# Antibody replacements against a DUF2316 family protein

The target is a DUF2316 family protein from *Gleimia hominis*.

Target sequence: MSINAKQCDATAHELQNLCNKLTVSPAWIATKLGYANEQYLHEVLAIAPSVNPAEVWRVRDFLCAVAAKEGVRVPAFSVLKSSMRSTAKMWFGNWEVPAVD

Starting antibody Fv, with heavy (HC) and light (LC) chains each numbered sequentially: VH: QVQLQQSGAELMKPGASVKISCKATGYIFTLFYMEWVKQRPGHGLEWIGEIDPEDGETHYNEKFKGKATFTADKSSNTAYMQLSSLTSEDSAVYYCARILFEFTGTIDYWGQGTSVTVSS VL: DIKMTQSPSSMYASLGERVTITCKASQDISYWLNWFQQKPGKSPKTLIYRAIVLHDGVPSRFSGSGSGQDYSLTISSLEYEDMGIYYCLQLKDYPYTFGSGTKLEIK

This is the structural model for those sequences.
């Protein structure tokens, strides 16, 4: 399924909003995801041009796992719906979500 | 391998209609919008519009509303563009092209082009 | 409609020369820009997407840069096979619009 620029912007806002609701720090999230620094996490959340689409899904899934642990309600993603995960893995390759602990 | 195979060249008279086909192979046809592009010699490229093969939703460049009509046949994995009321201004090469799934916004495969020549 | 102003319309360059082609959008397009190369009698070929990302199989001498309204395609060292017409395309908003093209010729 193709997505346009508006859908991409909406997704970035949904991810950033979820990240802002969590009590864990962006630095902690970046470390758990294996990122060299917090800046790269911000680029992934913003869906910057050079970001691998699989990393966008990986961050999405990790933030949802953290939210479940914190009891934070996950938004209804307008594009990154769970039903689309298989299709995304077919096009972008598999990703692994680190354990929250 | 992704391939977009277009129908052959057309020599048409003014006032006629022509229907160009674009057969898609190598991917799930209904997951990607199909773009249509016009190229006149020396006039560059113009976006005509697009169709979502899943439900037939279309977006037309206003310049081409009433000129171009898009359809898609899911059973044959084929997109179509009909051009009506042909004039010499419609003489061009027409391309179909696919936009890649999620976040990239990339036209990643183009058909080979269909030449339409409208005699004056 | 978003207008794409592409320059130059044509140019001559020597083998090995650094070549820069520009596109200016009439409003912010936030990296939603493709660059294409078209050789005579052939379909366009995608070089760059999201303004700065090199498409698979495209030589590393090609690069894209810019942001907001101002974007550039650079060929770091011109090769004979790079002769052709280059186009930008914005994909930010409907209708999608191309630049007018840049014809690149080798002298």
């Amino acid at each position: 399924m193709s997505i346009n620029a508006k859908q991409c912007d909406a997704t970035a806002h949904e991810l950033q909003n979820l990240c802002n609701k969590l009590t864990v720090s962006p630095a902690w999230i970046a470390t758990k995801l294996g990122y060299a620094n917090e800046q790269y996490l911000h680029e992934v959340l913003a869906i910057a041009p050079s970001v691998n689409p699989a990393e966008v899904w990986r961050v999405r899934d990790f933030l949802c796992a953290v939210a479940a642990k914190e009891g934070v309600r996950v938004p209804a993603f307008s594009v990154l719906k769970s039903s689309m995960r298989s299709t995304a893995k077919m096009w972008f390759g598999n990703w692994e979500v680190p354990a929250v602990d | 391998q992704v391939q977009l195979q277009q129908s052959g060249a057309e020599l048409m008279k003014p006032g006629a209609s022509v229907k160009i086909s674009c057969k898609a192979t190598g991917y799930i046809f209904t997951l990607f919008y199909m773009e249509w592009v016009k190229q006149r010699p020396g006039h560059g490229l113009e976006w005509i519009g697009e169709i979502d093969p899943e439900d037939g939703e279309t977006h037309y460049n206003e310049k081409f509303k009433g000129k171009a009509t898009f359809t898609a046949d899911k059973s044959s994995n084929t997109a179509y563009m009909q051009l009506s009321s042909l004039t010499s201004e419609d003489s061009a090469v027409y391309y179909c092209a696919r936009i890649l799934f999620e976040f990239t916004g990339t036209i990643d495969y183009w058909g080979q082009g269909t030449s339409v020549t409208v005699s004056s | 409609d978003i207008k794409m102003t592409q320059s130059p319309s044509s140019m001559y360059a020597s083998l090995g020369e650094r070549v820069t082609i520009t596109c200016k959008a009439s409003q912010d397009i936030s990296y939603w820009l493709n660059w294409f190369q078209q050789k005579p009698g052939k379909s366009p070929k995608t070089l760059i997407y999201r303004a700065i990302v090199l498409h698979d199989g495209v030589p590393s001498r090609f690069s894209g840069s810019g942001s907001g309204q101002d974007y550039s395609l650079t060929i770091s060292s011109l090769e004979y096979e790079d002769m052709g017409i280059y186009y930008c395309l914005q994909l930010k908003d409907y209708p999608y619009t191309f630049g007018s093209g840049t014809k690149l010729e080798i002298k």

However plausible they seem, all structures and binding effects here are predictions, not measurements.

## HC p.Phe103Met

Is the HC p.Phe103Met mutant predicted to bind more strongly than the starting design, our first reference? No, it appears to bind more weakly.

In CDR-H3, HC Phe103 nestles among target Ile3, Cys8, Ile47, Pro53, Val56 and Leu80. With methionine, no reliable complex emerges. This hydrophobic pocket probably suits a rigid ring better than a flexible chain.

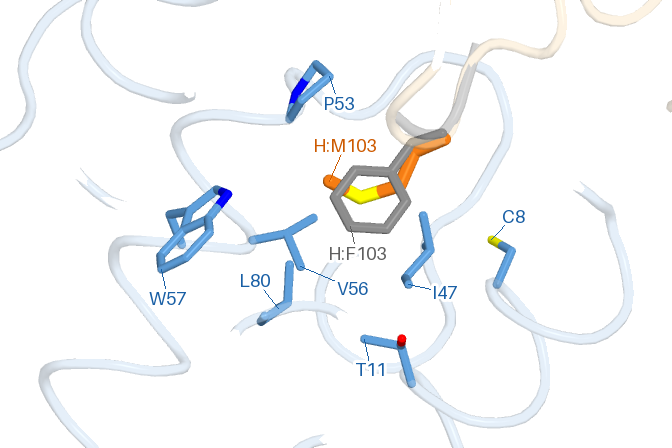
HC p.Phe103Met near target Ile47, Pro53, Val56 and Leu80, with the old side chain gray, the new one orange and target residues blue. Throughout, dashed lines are the polar contacts of just the one model drawn; some don't hold up in repeat predictions, and the text doesn't count them.

## HC p.Leu31Phe and HC p.Phe101Gln

True or false: together, HC p.Leu31Phe and HC p.Phe101Gln change predicted binding very little? True, so the reference stays.

In CDR-H1, HC Phe31 keeps the backbone hydrogen bonds to target Met1 and Ser2 and the contact with Thr87, and adds Met90. In CDR-H3, HC Gln101 gives up phenylalanine's packing against target Met1, Thr87, Trp91 and Phe92 for glancing contacts. Either that ring matters little or the replacements offset each other.

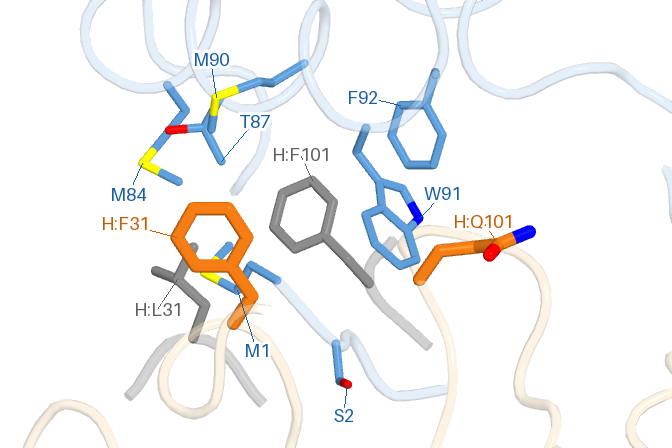
HC p.Leu31Phe and HC p.Phe101Gln near target Met1, Thr87, Met90 and Trp91.

## HC p.Phe32Lys and HC p.Phe103Tyr

Is the mutant with HC p.Phe32Lys and HC p.Phe103Tyr expected to bind worse? Yes, worse, and neither is kept.

The binding geometry becomes uncertain. Lysine replaces a CDR-H1 ring that rests on target Trp91, while tyrosine brings a hydroxyl to the hydrophobic pocket. Either polar group could be responsible.

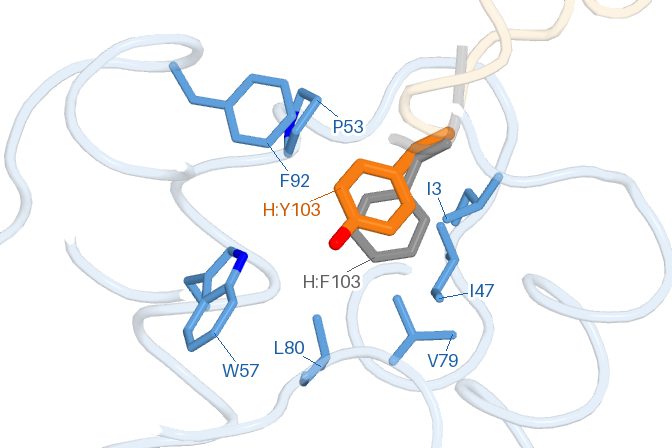
HC p.Phe103Tyr near target Ile3, Ile47, Pro53 and Leu80.

## HC p.Phe101Pro and HC p.Gly105Phe

Do HC p.Phe101Pro and HC p.Gly105Phe compromise predicted binding? They don't; they strengthen it, and this mutant becomes the reference.

HC Pro101 loses target Thr87 but retains Met1, Trp91 and Phe92. Where glycine makes no lasting contact, HC Phe105 lies against target Ile3 and Asn4. HC Ile99 also gains packing with target Ser2, and HC Leu100 a backbone hydrogen bond to it. Proline may stiffen CDR-H3 while the new ring covers more surface, but their contributions cannot be separated.

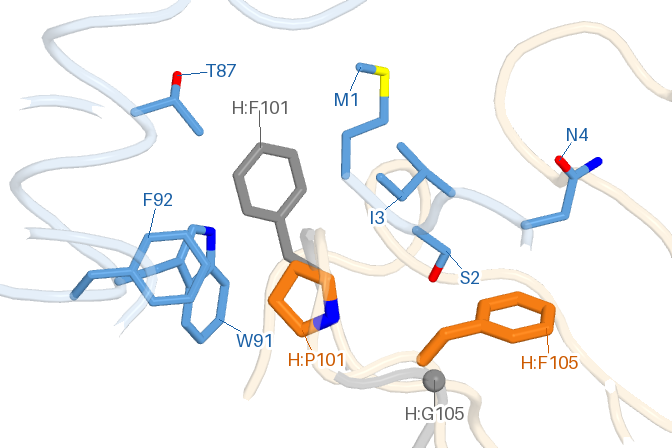
HC p.Phe101Pro and HC p.Gly105Phe near target Met1, Ile3, Asn4 and Trp91.

## LC p.Leu91Gln

Should LC p.Leu91Gln be a priority when choosing binders to make? Not particularly; predicted binding is about the same, and the reference stands.

Leucine and glutamine alike only graze target Ala5, suggesting that this CDR-L3 position is peripheral. Contacts of HC Pro101 with target Met1 and HC Phe103 with target Thr11 disappear without evident cost.

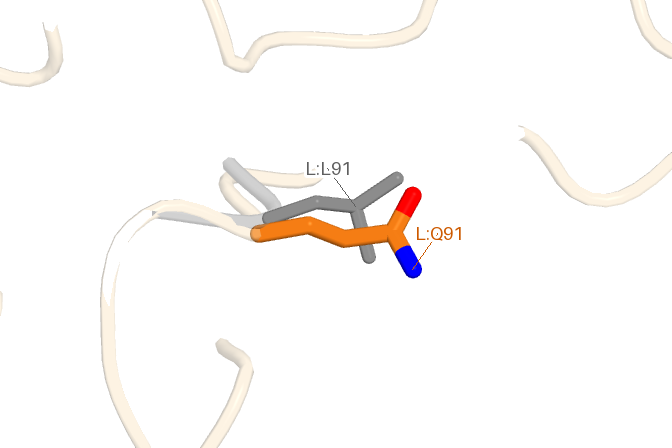
LC p.Leu91Gln, with no target residue close enough to be drawn.

## HC p.Leu31Asn

Is HC p.Leu31Asn predicted to strengthen or weaken binding? Neither, so leucine stays.

Asparagine trades target Thr87 for Trp91 and preserves the backbone hydrogen bond to Ser2. Elsewhere, some contacts form and others fade. Leucine, phenylalanine and asparagine all make that bond, so the backbone probably matters more here than the side chain.

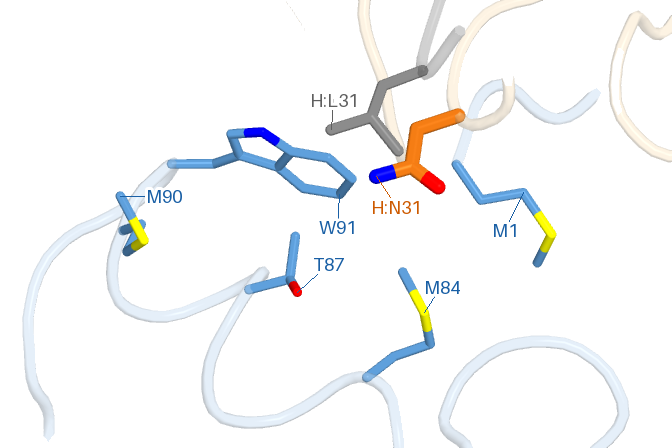
HC p.Leu31Asn near target Thr87, Met90 and Trp91.

## LC p.Leu91Lys

Is the LC p.Leu91Lys mutant predicted to bind more strongly? No, it appears comparable and is not carried forward.

Lysine, too, merely brushes target Ala5, so even a charge seems tolerable. Among other shifts, LC Tyr94 gains a hydrogen bond to target Asn4 while HC Ile99 loses its hold on target Ser2.

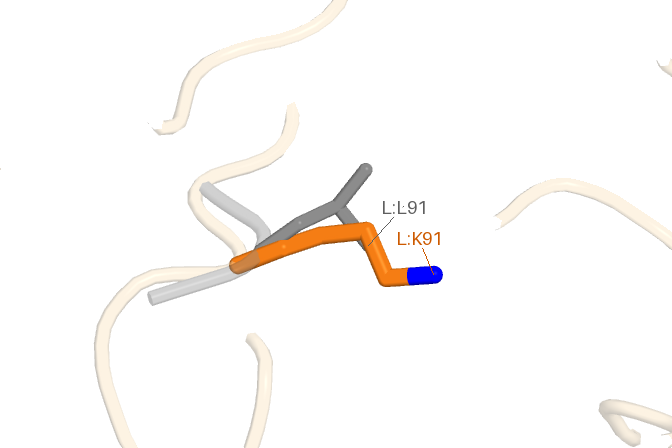
LC p.Leu91Lys, with no target residue near enough to show.

## HC p.Tyr27Ser, HC p.Leu100Ile and HC p.Phe105Asn

True or false: combining HC p.Tyr27Ser, HC p.Leu100Ile and HC p.Phe105Asn barely changes predicted binding? True, and the reference remains.

The antibody settles into a shifted position. HC Ser27 loses tyrosine's faint contact with target Trp91. HC Ile100 moves its backbone hydrogen bond from target Ser2 to Asn4 and meets Trp91 and Phe92, while HC Asn105 gives up target Ile3 but hydrogen-bonds to Asn4. These gains may balance the bonds that HC Leu31 and HC Tyr33 lose with target Ser2.

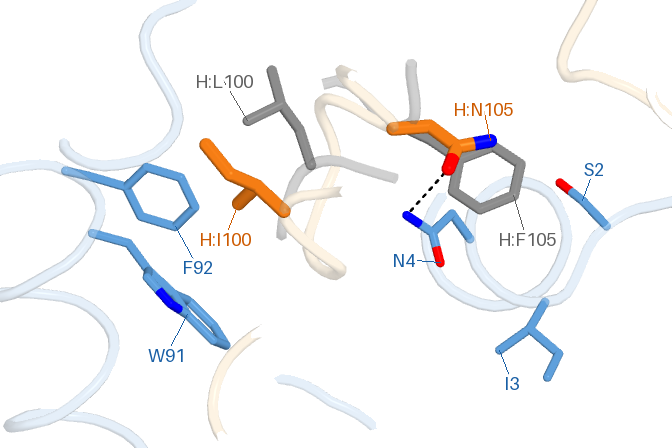
HC p.Leu100Ile and HC p.Phe105Asn near target Ser2, Asn4, Trp91 and Phe92.

## HC p.Glu102Met, LC p.Tyr31Asp and LC p.Lys92Arg

Is the mutant with HC p.Glu102Met, LC p.Tyr31Asp and LC p.Lys92Arg expected to bind worse? No, better, and it becomes the reference.

In CDR-H3, HC Met102 exchanges glutamate's hydrogen bond to target Trp57 for packing against Trp57 and Met1, keeping the Phe92 contact and the backbone bond to Met1. In CDR-L1, LC Asp31 touches target Pro49 as tyrosine does. In CDR-L3, LC Arg92 preserves the salt bridge to target Asp9 and adds Ala5. Removing a charge from hydrophobic surroundings plausibly helps, though no replacement is tested alone.

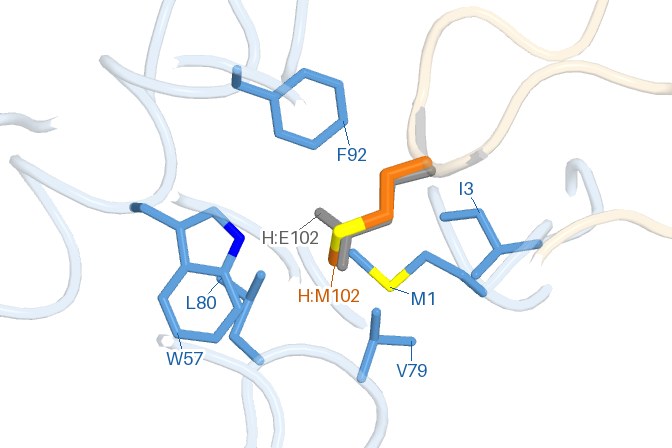
HC p.Glu102Met near target Met1, Ile3, Trp57 and Phe92.

## HC p.Phe105Trp and LC p.Val53Trp

Do HC p.Phe105Trp and LC p.Val53Trp compromise predicted binding? Yes, severely, and both are dropped.

In the reference, HC Phe105 covers target Ile3 and Asn4, and LC Val53 in CDR-L2 meets target Pro49. The mutant has no dependable binding geometry. One or both tryptophans may be too bulky.

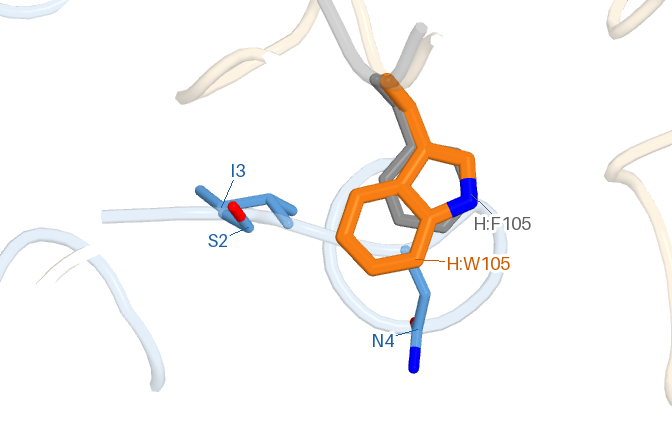
HC p.Phe105Trp near target Ser2, Ile3 and Asn4.

## LC p.Arg50His, LC p.Ile52Trp and LC p.Leu91Ala

Should the mutant with LC p.Arg50His, LC p.Ile52Trp and LC p.Leu91Ala be prioritized? No; predicted binding falls sharply, so the reference holds.

LC Arg50 and LC Ile52 both lean on target Pro49, and the mutant cannot be placed with confidence. Since LC position 91 accepts glutamine and lysine, reshaping CDR-L2 is the likelier cause, although alanine could leave a cavity within the antibody.

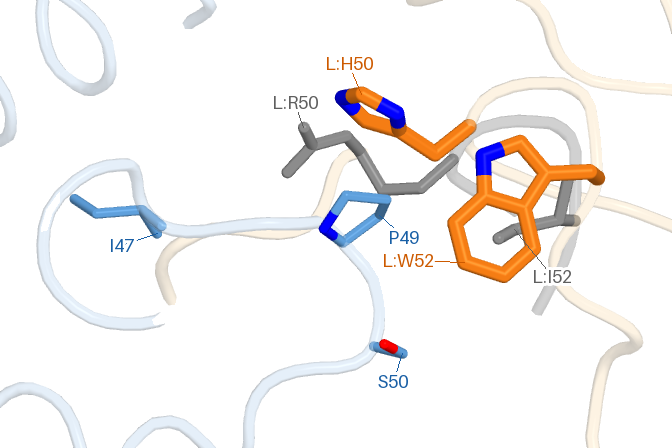
LC p.Arg50His and LC p.Ile52Trp near target Ile47, Pro49 and Ser50.

## HC p.Leu100Asn, HC p.Pro101Ile and LC p.Arg50Tyr

Are HC p.Leu100Asn, HC p.Pro101Ile and LC p.Arg50Tyr together predicted to strengthen or weaken binding? To weaken it greatly, and none is kept.

In the reference, HC Leu100 skims target Ser2, HC Pro101 meets target Met1 and Trp91, and LC Arg50 meets target Pro49. With no trustworthy mutant complex, the cause stays open: CDR-H3 may change shape, or CDR-L2 may lose its fit.

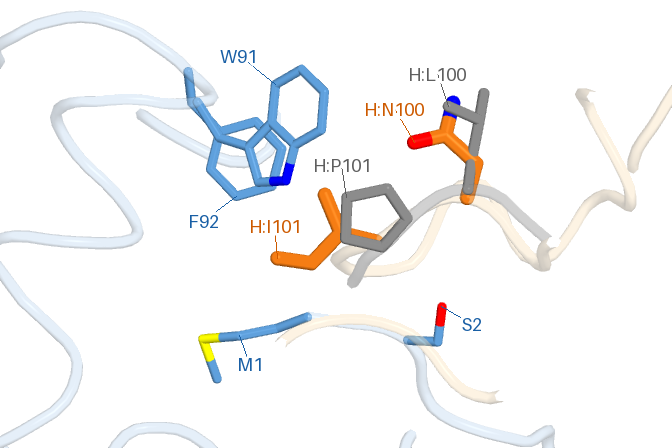
HC p.Leu100Asn and HC p.Pro101Ile near target Met1, Ser2, Trp91 and Phe92.

## HC p.Met102Arg

Is the HC p.Met102Arg mutant predicted to bind more strongly? No, far more weakly, so methionine stays.

Methionine sits among target Met1, Trp57 and Phe92, whereas arginine yields no convincing complex. This hydrophobic site probably accommodates a long, positively charged side chain poorly.

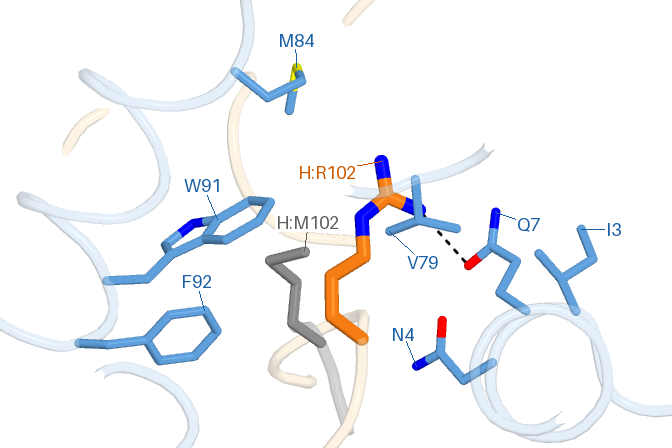
HC p.Met102Arg near target Ile3, Met84, Trp91 and Phe92.

## LC p.Val53Ile and LC p.Tyr94Ala

True or false: LC p.Val53Ile with LC p.Tyr94Ala changes predicted binding very little? False; it deteriorates greatly, and the reference is unchanged.

LC Ile53 keeps target Pro49 and adds Ser50, but LC Ile52 loses Pro49. In CDR-L3, alanine removes tyrosine's light touch on target Asn4. These modest changes do not explain so large a drop.

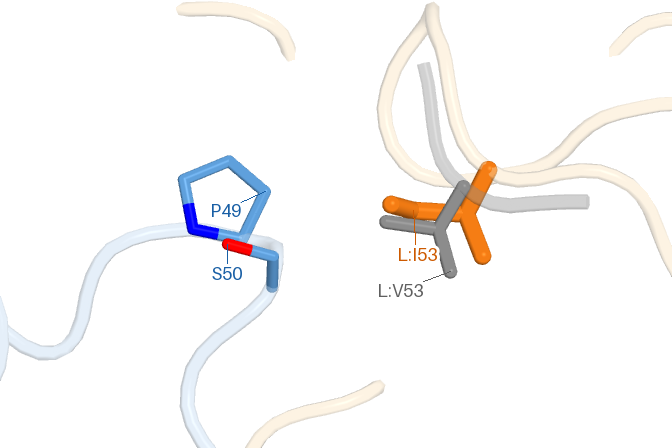
LC p.Val53Ile near target Pro49 and Ser50.

## HC p.Met102Trp

Is the HC p.Met102Trp mutant expected to bind worse? No, better, making it the new reference.

Tryptophan retains methionine's contacts with target Met1, Trp57 and Phe92 and extends to Ile3, Met84, Ala88 and Trp91. Its backbone now hydrogen-bonds to target Ile3 as well as Met1. The broad ring apparently fills a hollow that methionine only partly occupies.

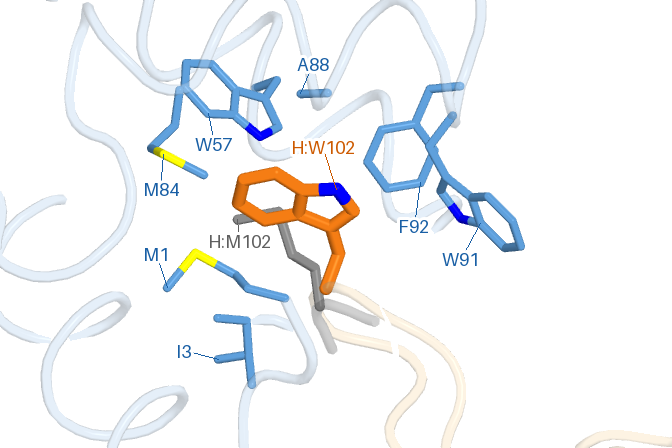
HC p.Met102Trp near target Trp57, Met84, Ala88, Trp91 and Phe92.

## HC p.Pro101Phe

Does HC p.Pro101Phe compromise predicted binding? Yes, greatly, so proline stays.

Proline contacts target Trp91, and phenylalanine adds Met1 and Phe92. However, HC Trp102 loses its backbone bond to target Ile3, HC Leu100 loses target Trp91, and HC Ile99 loses packing with target Ser2. Proline probably shapes this version of the loop for its neighbors, which outweighs extra contacts of its own.

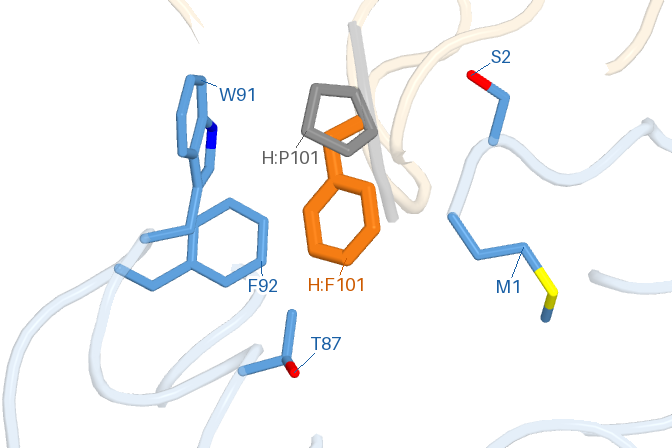
HC p.Pro101Phe near target Met1, Trp91 and Phe92.

## HC p.Trp102Leu

Should HC p.Trp102Leu be a priority? No; predicted binding falls steeply, and tryptophan is retained.

Leucine keeps only the target Phe92 contact and the backbone bond to Met1, losing the rest of tryptophan's reach. Hydrophobicity alone seems insufficient: the side chain must also fill the hollow.

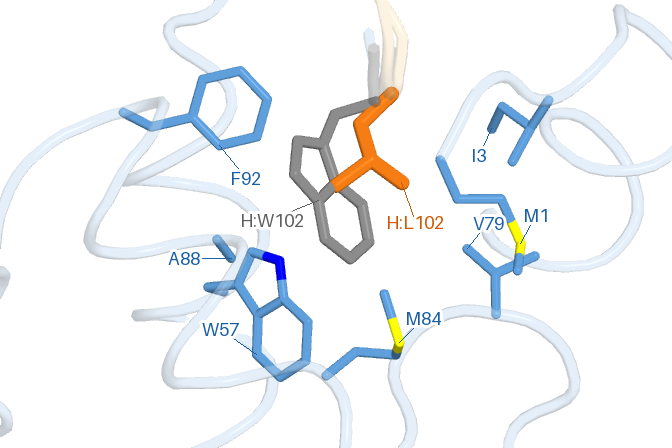
HC p.Trp102Leu near target Met1, Trp57, Met84 and Phe92.

## What this target wants

The best design overall carries HC p.Phe101Pro, HC p.Glu102Trp, HC p.Gly105Phe, LC p.Tyr31Asp and LC p.Lys92Arg. It is predicted to bind far better than the starting design, with a confidently modelled interface.

Its sequence: VH: QVQLQQSGAELMKPGASVKISCKATGYIFTLFYMEWVKQRPGHGLEWIGEIDPEDGETHYNEKFKGKATFTADKSSNTAYMQLSSLTSEDSAVYYCARILPWFTFTIDYWGQGTSVTVSS VL: DIKMTQSPSSMYASLGERVTITCKASQDISDWLNWFQQKPGKSPKTLIYRAIVLHDGVPSRFSGSGSGQDYSLTISSLEYEDMGIYYCLQLRDYPYTFGSGTKLEIK

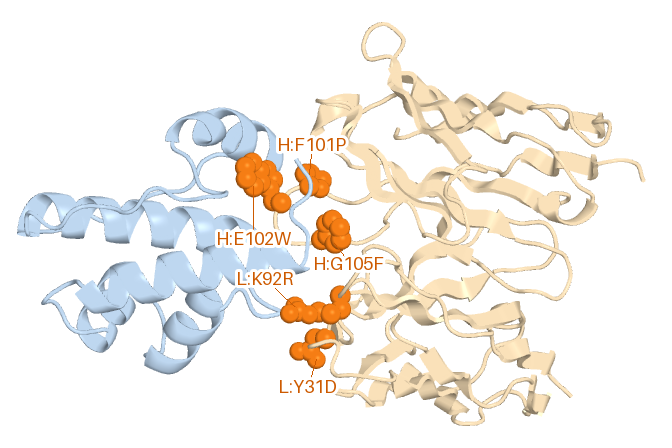
The whole final complex, with the target pale blue, the antibody pale orange and side chains that differ from the start as orange spheres.

The predictions favor an interface centered on CDR-H3: tryptophan at HC 102 in the hollow lined by target Trp57, Met84, Trp91 and Phe92, phenylalanine at HC 103 in the pocket around target Ile47, Val56 and Leu80, and proline at HC 101 beside them. HC Phe105 and backbone hydrogen bonds hold the target's N-terminus, and HC Phe32 rests on target Trp91.

On the light chain, they favor keeping LC Arg50, Ile52 and Val53 around target Pro49, and a positive charge at LC 92 facing target Asp9. HC 31 and LC 91 appear more forgiving.

They disfavor arginine or leucine at HC 102, methionine at HC 103, and restoring phenylalanine at HC 101. Every mutant that alters CDR-L2 also fares far worse, though always alongside other replacements.